# Interface edits in a minibinder against a four helix bundle protein

The target is a four helix bundle protein from Anaerolineales.

Target sequence: MDKKAFQNRTKQLALRIIKLAEALPPGRTGDIIGRQIVRSATSVGANYRAACRAKSPADFLNKLKIVEEEADETLYWLELIVEAELLSETRLSEIISETNEIVAMTVAAIKTQKRKQK

Starting binder sequence: MNLSKKEREKLKKRYKARFLKLFERLYKKYPEDREIFSAIKSYFQKAVKAGDLEMMLDVVDILKSILEAYEEDE

In silico complex, binder last:
């Protein structure tokens, strides 16, 4: 996996999510979900950046596991936004697809790293 | 929480100060990611304009978590 390109993808995901959070309907539900998804999406990028600077193979694997957890949580919030009808599925389809790809690529990187440590 | 207007203003000032400290450290130390920090600042300013202390604190915690990830065991 090209680390610099993936780091940029996770950064762009966070920027898109912040903009999405600002578009959520005003009110308690939109505000709660908005802060949760902004937290999880920015954590994806921050922890992948940290993974790229890992001090050991074990540290790299641990950071990737955090990236996977936060990316999966981001996907959960996106799905909840659609199911709760806070924003339309059409508006979110591309960012849901990108988030799924980030999860899948992270899972693949974890599997590759685990094989290297055998 | 049932806070007086005076207590709310004190918390608002405190959260703004905490945000600024974290933001300035991140902005100065990690210039490659200034776009992200600026977007989070815009989101924080929305919370300030709304007077939403809970959201302000949550955004402070977002910056704190980013800083911890950037500086943790590198």
């Amino acid at each position: 996996m090209d680390k610099k390109a993936f780091q940029n993808r996770t950064k762009q995901l966070a920027l898109r999510i912040i903009k999405l959070a600002e578009a959520l309907p005003p009110g308690r539900t939109g505000d709660i979900i908005g802060r949760q998804i902004v937290r999880s999406a920015t954590s994806v990028g921050a922890n992948y950046r940290a993974a790229c600077r890992a001090k050991s193979p074990a540290d790299f694997l641990n950071k990737l596991k955090i990236v996977e957890e936060e990316a999966d949580e981001t996907l959960y919030w996106l799905e909840l936004i659609v199911e709760a009808e806070l924003l339309s599925e059409t508006r979110l389809s591309e960012i849901i697809s990108e988030t799924n790809e980030i999860v899948a690529m992270t899972v693949a990187a974890i599997k590759t790293q685990k094989r290297k440590q055998k | 929480m049932n806070l007086s207007k005076k207590e709310r203003e004190k918390l608002k000032k405190r959260y703004k100060a905490r945000f600024l400290k974290l933001f300035e450290r991140l902005y100065k130390k990690y210039p490659e990611d200034r776009e992200i920090f600026s977007a989070i600042k815009s989101y924080f300013q929305k919370a300030v304009k709304a007077g939403d202390l809970e959201m302000m604190l949550d955004v402070v915690d977002i910056l704190k978590s980013i800083l911890e990830a950037y500086e943790e065991d590198e």

All structures and binding changes described here are computed predictions, not laboratory measurements.

## Binder helix 2 and its neighbours

The first variant, Tyr43Phe + Tyr70Arg, edits the starting binder, which is the initial reference. Binder Tyr43 lies against target Ala21, Glu22 and Val38 and hydrogen-bonds to the target Arg35 backbone; binder Tyr70 rests on target Ala46 and Arg49. Per the model, the pair probably impairs recognition severely. No reliable pose emerges. Losing the hydroxyl at 43 or placing a positive charge beside target Arg49 could each contribute.

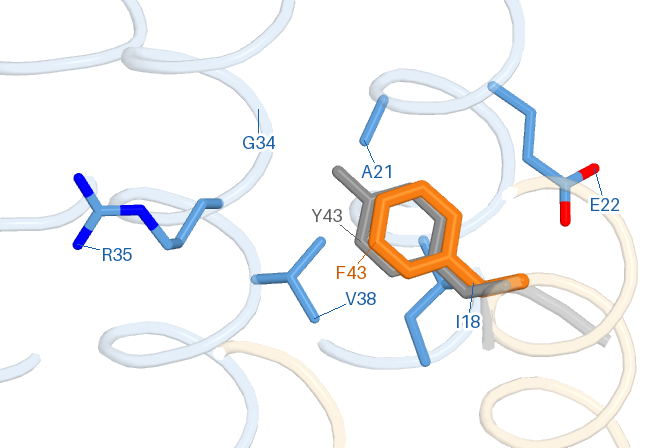
Tyr43Phe near target Ala21, Glu22, Arg35 and Val38, with the old side chain gray, the new one orange and target residues blue. Here and below, any dashes link polar atoms that lie close in one sampled model; some don't hold up in repeat predictions, and the text doesn't count them.

Ala39Leu + Tyr43Leu + Lys46His changes Tyr43 along with Ala39, which contacts target Ile18, and Lys46, which grazes target Ala21 and Glu22. The prediction is a large impairment. The binder's placement becomes uncertain, possibly through crowding at 39 or loss of the aromatic ring.

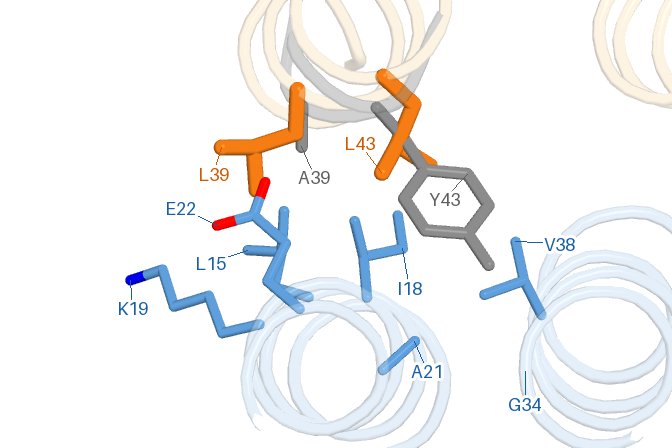
Tyr43Leu and Ala39Leu near target Ile18, Ala21, Glu22 and Val38.

Glu32Asp + Ile36Gln + Tyr43Gln again replaces the tyrosine. Binder Glu32 forms a backbone hydrogen bond to target Lys11 and a salt bridge with target Arg49, while binder Ile36 touches target Lys11 and Leu15. Predicted engagement wanes sharply, leaving no dependable pose. Polar glutamines may substitute poorly for two packing residues.

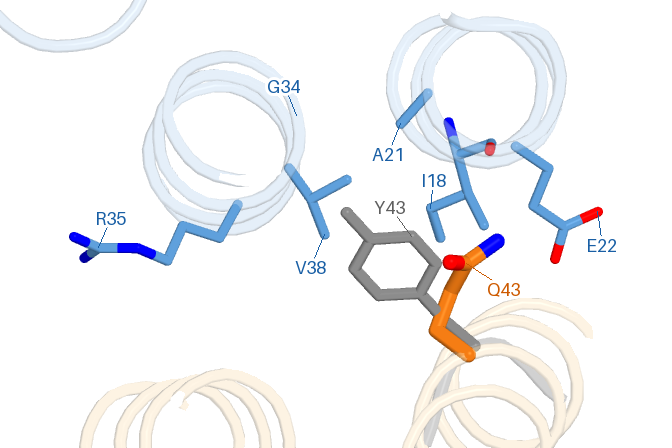
Tyr43Gln, overlaid on the reference pose, near target Ala21, Glu22 and Val38.

## Around target Asp31, Arg35 and Val38

In Tyr30Leu + Ile36Leu + Ile62Tyr, Ile36 changes alongside Tyr30, which leans on target Arg49, and Ile62, which meets target Val38 and Arg39 from helix 3. The model suggests greatly impaired recognition and cannot place the binder reliably. Tyrosine may fit poorly at 62, though no edit is isolated.

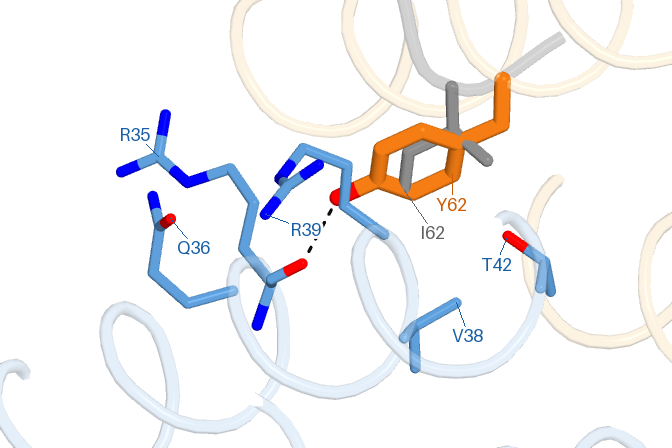
Ile62Tyr near target Val38, Arg39 and Thr42.

Glu35Leu + Asp58Glu alters Glu35, against target Leu15, and Asp58, salt-bridged to target Arg35. The outcome is a probable impairment. Both new residues keep their packing partners, but the bridge disappears. That loss need not be the cause: added length at 58 or lost charge at 35 could also matter.

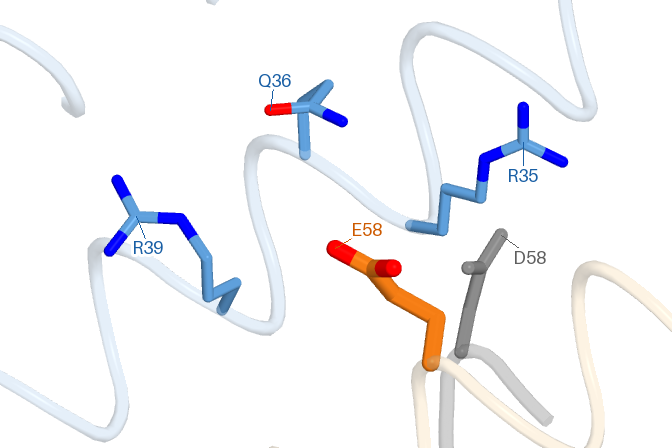
Asp58Glu near target Arg35, Gln36 and Arg39.

Asp52Asn changes a loop residue lying close to the like charge of target Asp31. Modelled engagement intensifies, and this variant becomes the reference. Asn52 hydrogen-bonds to that aspartate, so a neutral amide of similar size apparently turns repulsion into attraction.

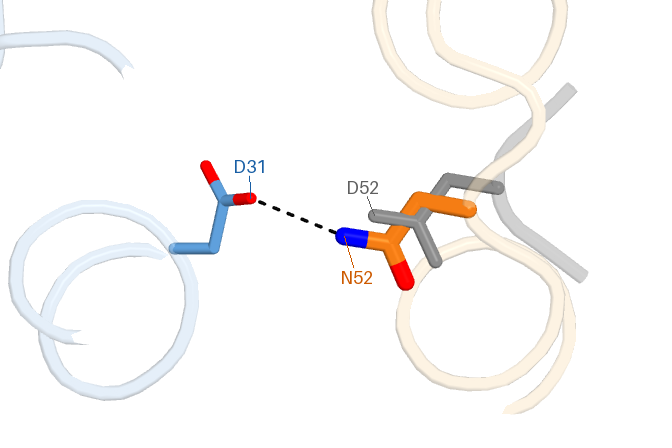
Asp52Asn beside target Asp31.

## The contact faces of binder helices 2 and 3

Ile36Glu + Asp73Lys replaces the isoleucine on target Lys11 and Leu15 and an aspartate near target Asp59. According to the model, recognition probably suffers greatly. No trustworthy pose remains; a carboxylate against hydrophobic target Leu15 is a plausible but unproven cause.

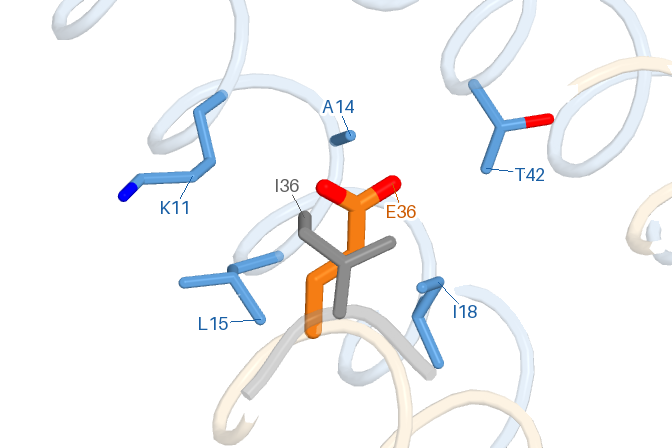
Ile36Glu near target Lys11, Ala14, Leu15 and Ile18.

Ile62Met alone edits the residue facing target Val38 and Arg39. The computed result is an impairment. Met62 keeps both partners and, like binder Ile40, gains target Thr42. However, binder Ile36 loses target Lys11, and binder Tyr43 loses a backbone hydrogen bond to target Glu22. The longer, flexible side chain may shift how helix 2 sits.

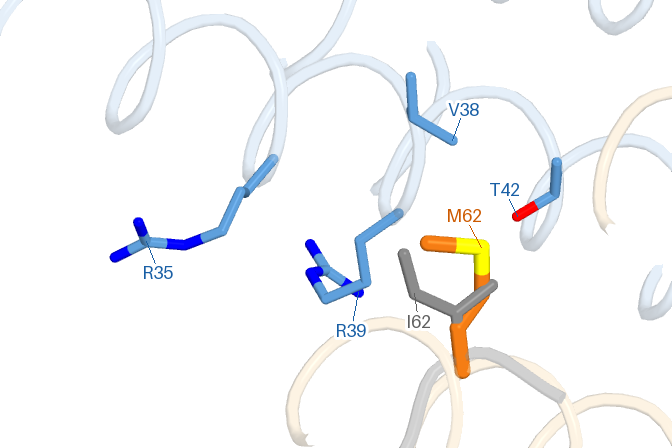
Ile62Met near target Val38, Arg39 and Thr42.

Ile62Leu + Tyr70Glu changes the same isoleucine and the tyrosine on target Ala46 and Arg49. Expected engagement falls steeply, and the pose is unresolved. Isoleucine's branching, the tyrosine ring or both may be needed.

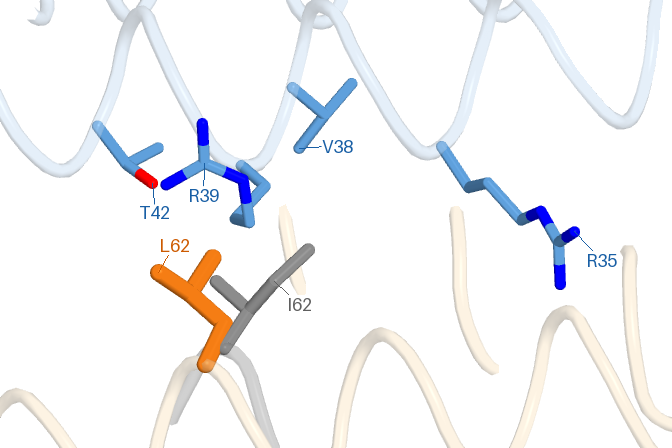
Ile62Leu, overlaid on the reference pose, near target Val38, Arg39 and Thr42.

Ser42Asn replaces a helix 2 serine hydrogen-bonded to target Glu22. Per the model, it probably leaves recognition intact; the reference stays. Asn42 only brushes that glutamate, and binder Tyr43 loses its backbone bond to it, while binder Asp73 gains one to target Lys55. The serine's bond seems dispensable.

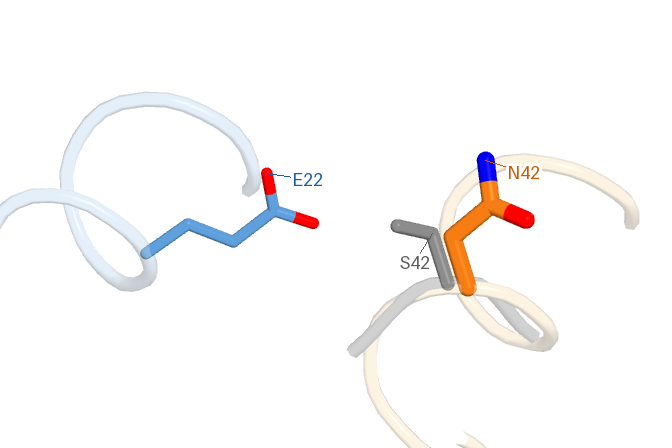
Ser42Asn beside target Glu22.

Ile36Leu, now on its own, edits the contact with target Lys11 and Leu15. It is a probable improvement and is carried forward. Leu36 keeps both partners. Binder Glu54 gains a salt bridge with target Arg35 while nearing target Asp31, and binder Ile62 reaches target Thr42. Binder Asp33 loses its bridge to target Arg49, and binder Ser42 and Tyr43 lose hydrogen bonds to target Glu22. Leucine may seat the helices better, but these mixed changes give no clear explanation.

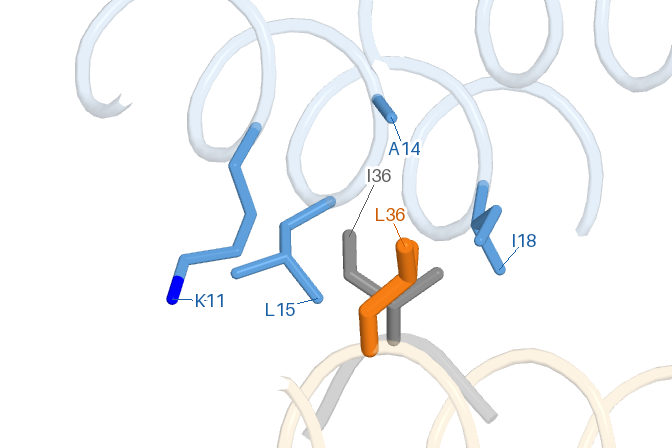
Ile36Leu near target Lys11, Ala14, Leu15 and Ile18.

## Along binder helix 3

Glu9Lys + Asp73Ala edits Glu9, without a lasting target contact, and Asp73, which touches target Arg53, bridges to target Lys63 and lies near target Asp59. Predicted engagement strengthens, giving a new reference. Ala73 nestles against target Ala50 and Arg53, Lys9 finds no partner, and binder Ser42 and Tyr43 recover hydrogen bonds. Relief of repulsion at 73 may help, although both edits also make the binder less negative.

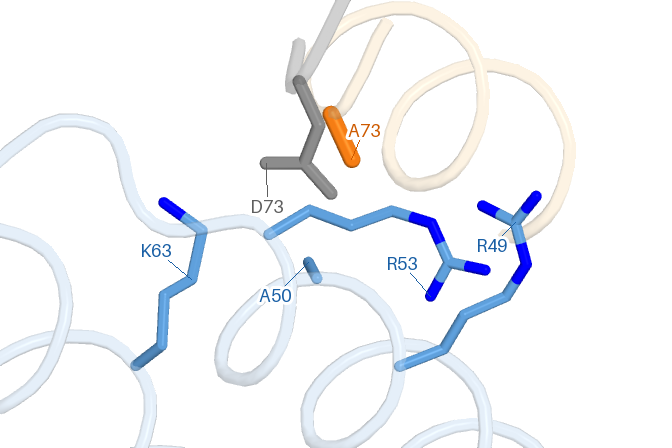
Asp73Ala near target Ala50, Arg53 and Lys63.

Ala73Ile enlarges the residue on target Ala50 and Arg53. The model indicates that this probably impairs recognition. Ile73 holds no stable contact, although binder Ala69 regains target Ala46. A bulky, β-branched side chain seems not to fit here.

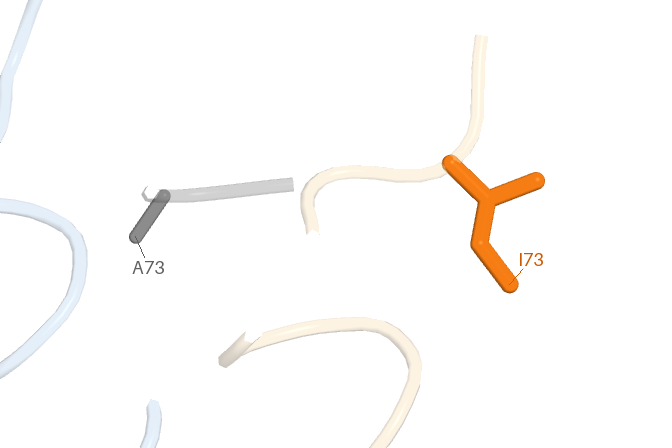
Ala73Ile, with the reference binder overlaid on the new pose and no target residue near enough to draw.

Ser42Pro + Tyr70Leu replaces the serine bonded to target Glu22 and the tyrosine on target Ala46 and Arg49. A large impairment is predicted, with no credible pose. Proline may distort helix 2, and leucine may not cover the ring's contact surface.

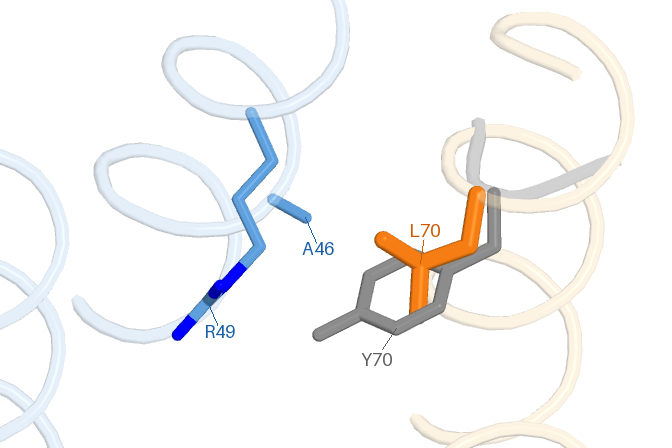
Tyr70Leu near target Ala46 and Arg49.

In Ile66Asp + Glu72Met, Ile66 initially skims target Thr42 and Ala46. Binder Glu72, near target Asp59, has a salt bridge with target Lys63 and a backbone bond to target Lys55. Computed engagement wanes. Asp66 remains a marginal contact, and Met72 merely grazes target Lys55. The lost polar contacts or aspartate's low helix propensity could be responsible.

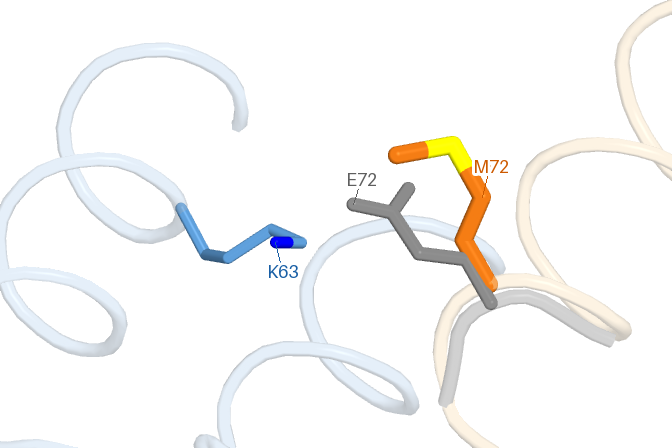
Glu72Met beside target Lys63.

Leu26Ala + Asp58Ala + Ser65Glu replaces the aspartate bridged to target Arg35 and two residues lacking persistent target contacts. The set is a probable improvement and becomes the reference. Ala58 still touches target Arg35, and Glu65 bridges to target Arg39 despite nearby target Glu70. Ala26 stays off the interface, while binder Ile66 and Ala69 gain target Thr42 and Ala46, respectively. The new bridge and packing may outweigh the lost bridge, but no single edit can be credited.

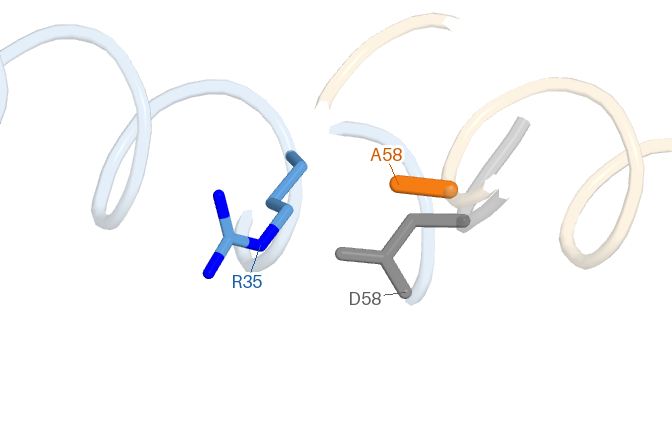
Asp58Ala beside target Arg35.

Ala73Asn puts an amide where alanine meets target Ala50 and Arg53. The prediction is a wash, so alanine stays. Asn73 hydrogen-bonds to target Asp59 and the target Arg53 backbone and touches target Lys55. These bonds may only repay the cost of shedding water.

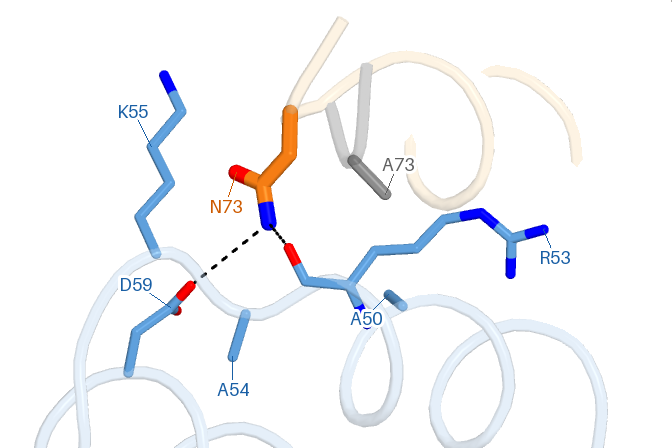
Ala73Asn near target Arg53, Lys55 and Asp59.

## Around target Lys11 and the binder's C terminus

Asp33Gly + Glu74Asp changes a loop aspartate bridged to target Lys11 and the terminal glutamate, which brushes target Lys55. Modelled engagement drops sharply, and the binder has no reliable placement. Glycine removes the charge and may loosen the loop, though its effect is not isolated.

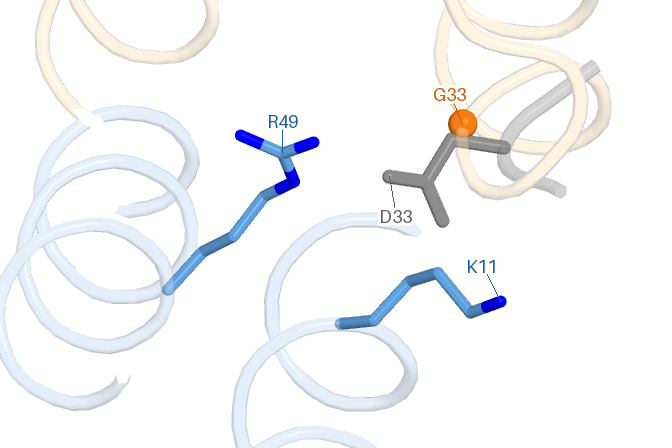
Asp33Gly, overlaid on the reference pose, near target Lys11 and Arg49.

Glu35Asp + Glu74Ala shortens the residue on target Leu15 and that same terminal glutamate. Per the model, recognition is probably unchanged, and the edits are not kept. Asp35 trades its packing for a bridge to target Lys11, and Ala74 makes a backbone bond to target Lys55, while binder Lys46 loses its bond to the target Glu22 backbone. Gains and losses seem to cancel.

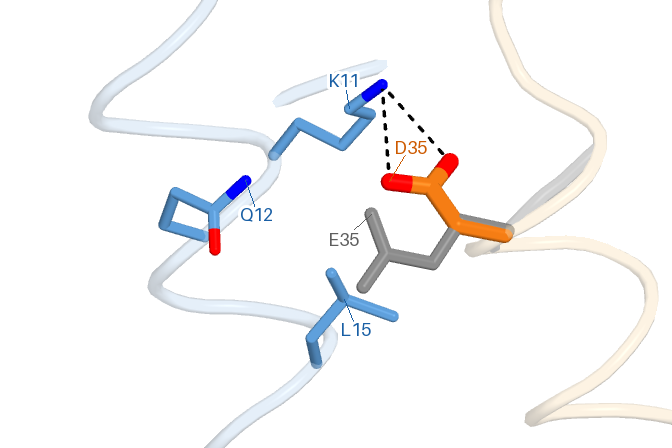
Glu35Asp near target Lys11, Gln12 and Leu15.

## The whole interface

The best design carries Glu9Lys + Leu26Ala + Ile36Leu + Asp52Asn + Asp58Ala + Ser65Glu + Asp73Ala. Its interface is modelled with confidence, and it is predicted to engage the target far better than the starting binder.

Final sequence: MNLSKKERKKLKKRYKARFLKLFERAYKKYPEDRELFSAIKSYFQKAVKAGNLEMMLAVVDILKEILEAYEEAE

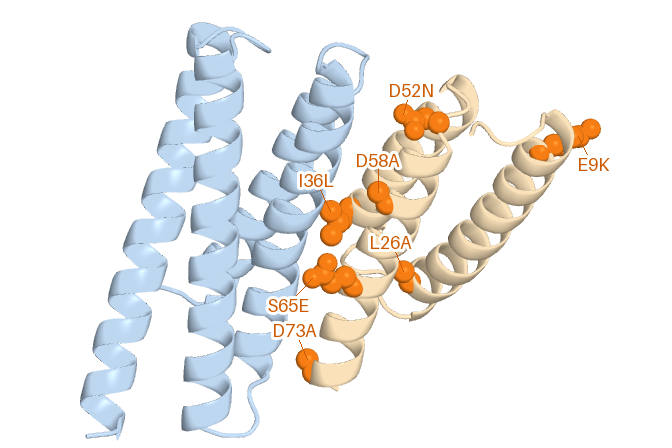
The final complex, with the target pale blue, the binder pale orange and side chains differing from the start as orange spheres.

The predictions favor a closely fitted, largely nonpolar centre: binder Leu36 on target Leu15, binder Ala39 on target Ile18, and binder Ile62 on target Val38 and Arg39. They also favor keeping binder Tyr43 against target Ala21, Glu22 and Val38, and binder Tyr70 against target Ala46 and Arg49, although positions 39, 43 and 70 are edited only in combinations.

At the rim, they favor a neutral hydrogen-bond donor at binder position 52, facing target Asp31, and a small uncharged residue at 73. Acidic binder residues 32, 33, 65 and 72 pair with target Arg49, Lys11, Arg39 and Lys63, respectively, whereas position 58 can do without its charge.

Single edits argue against methionine at binder position 62 and isoleucine at 73. Combined edits caution, less specifically, against replacing Tyr43 or Tyr70, polar residues at 36, proline at 42 and glycine at 33. Extra contacts alone do not ensure better predicted binding.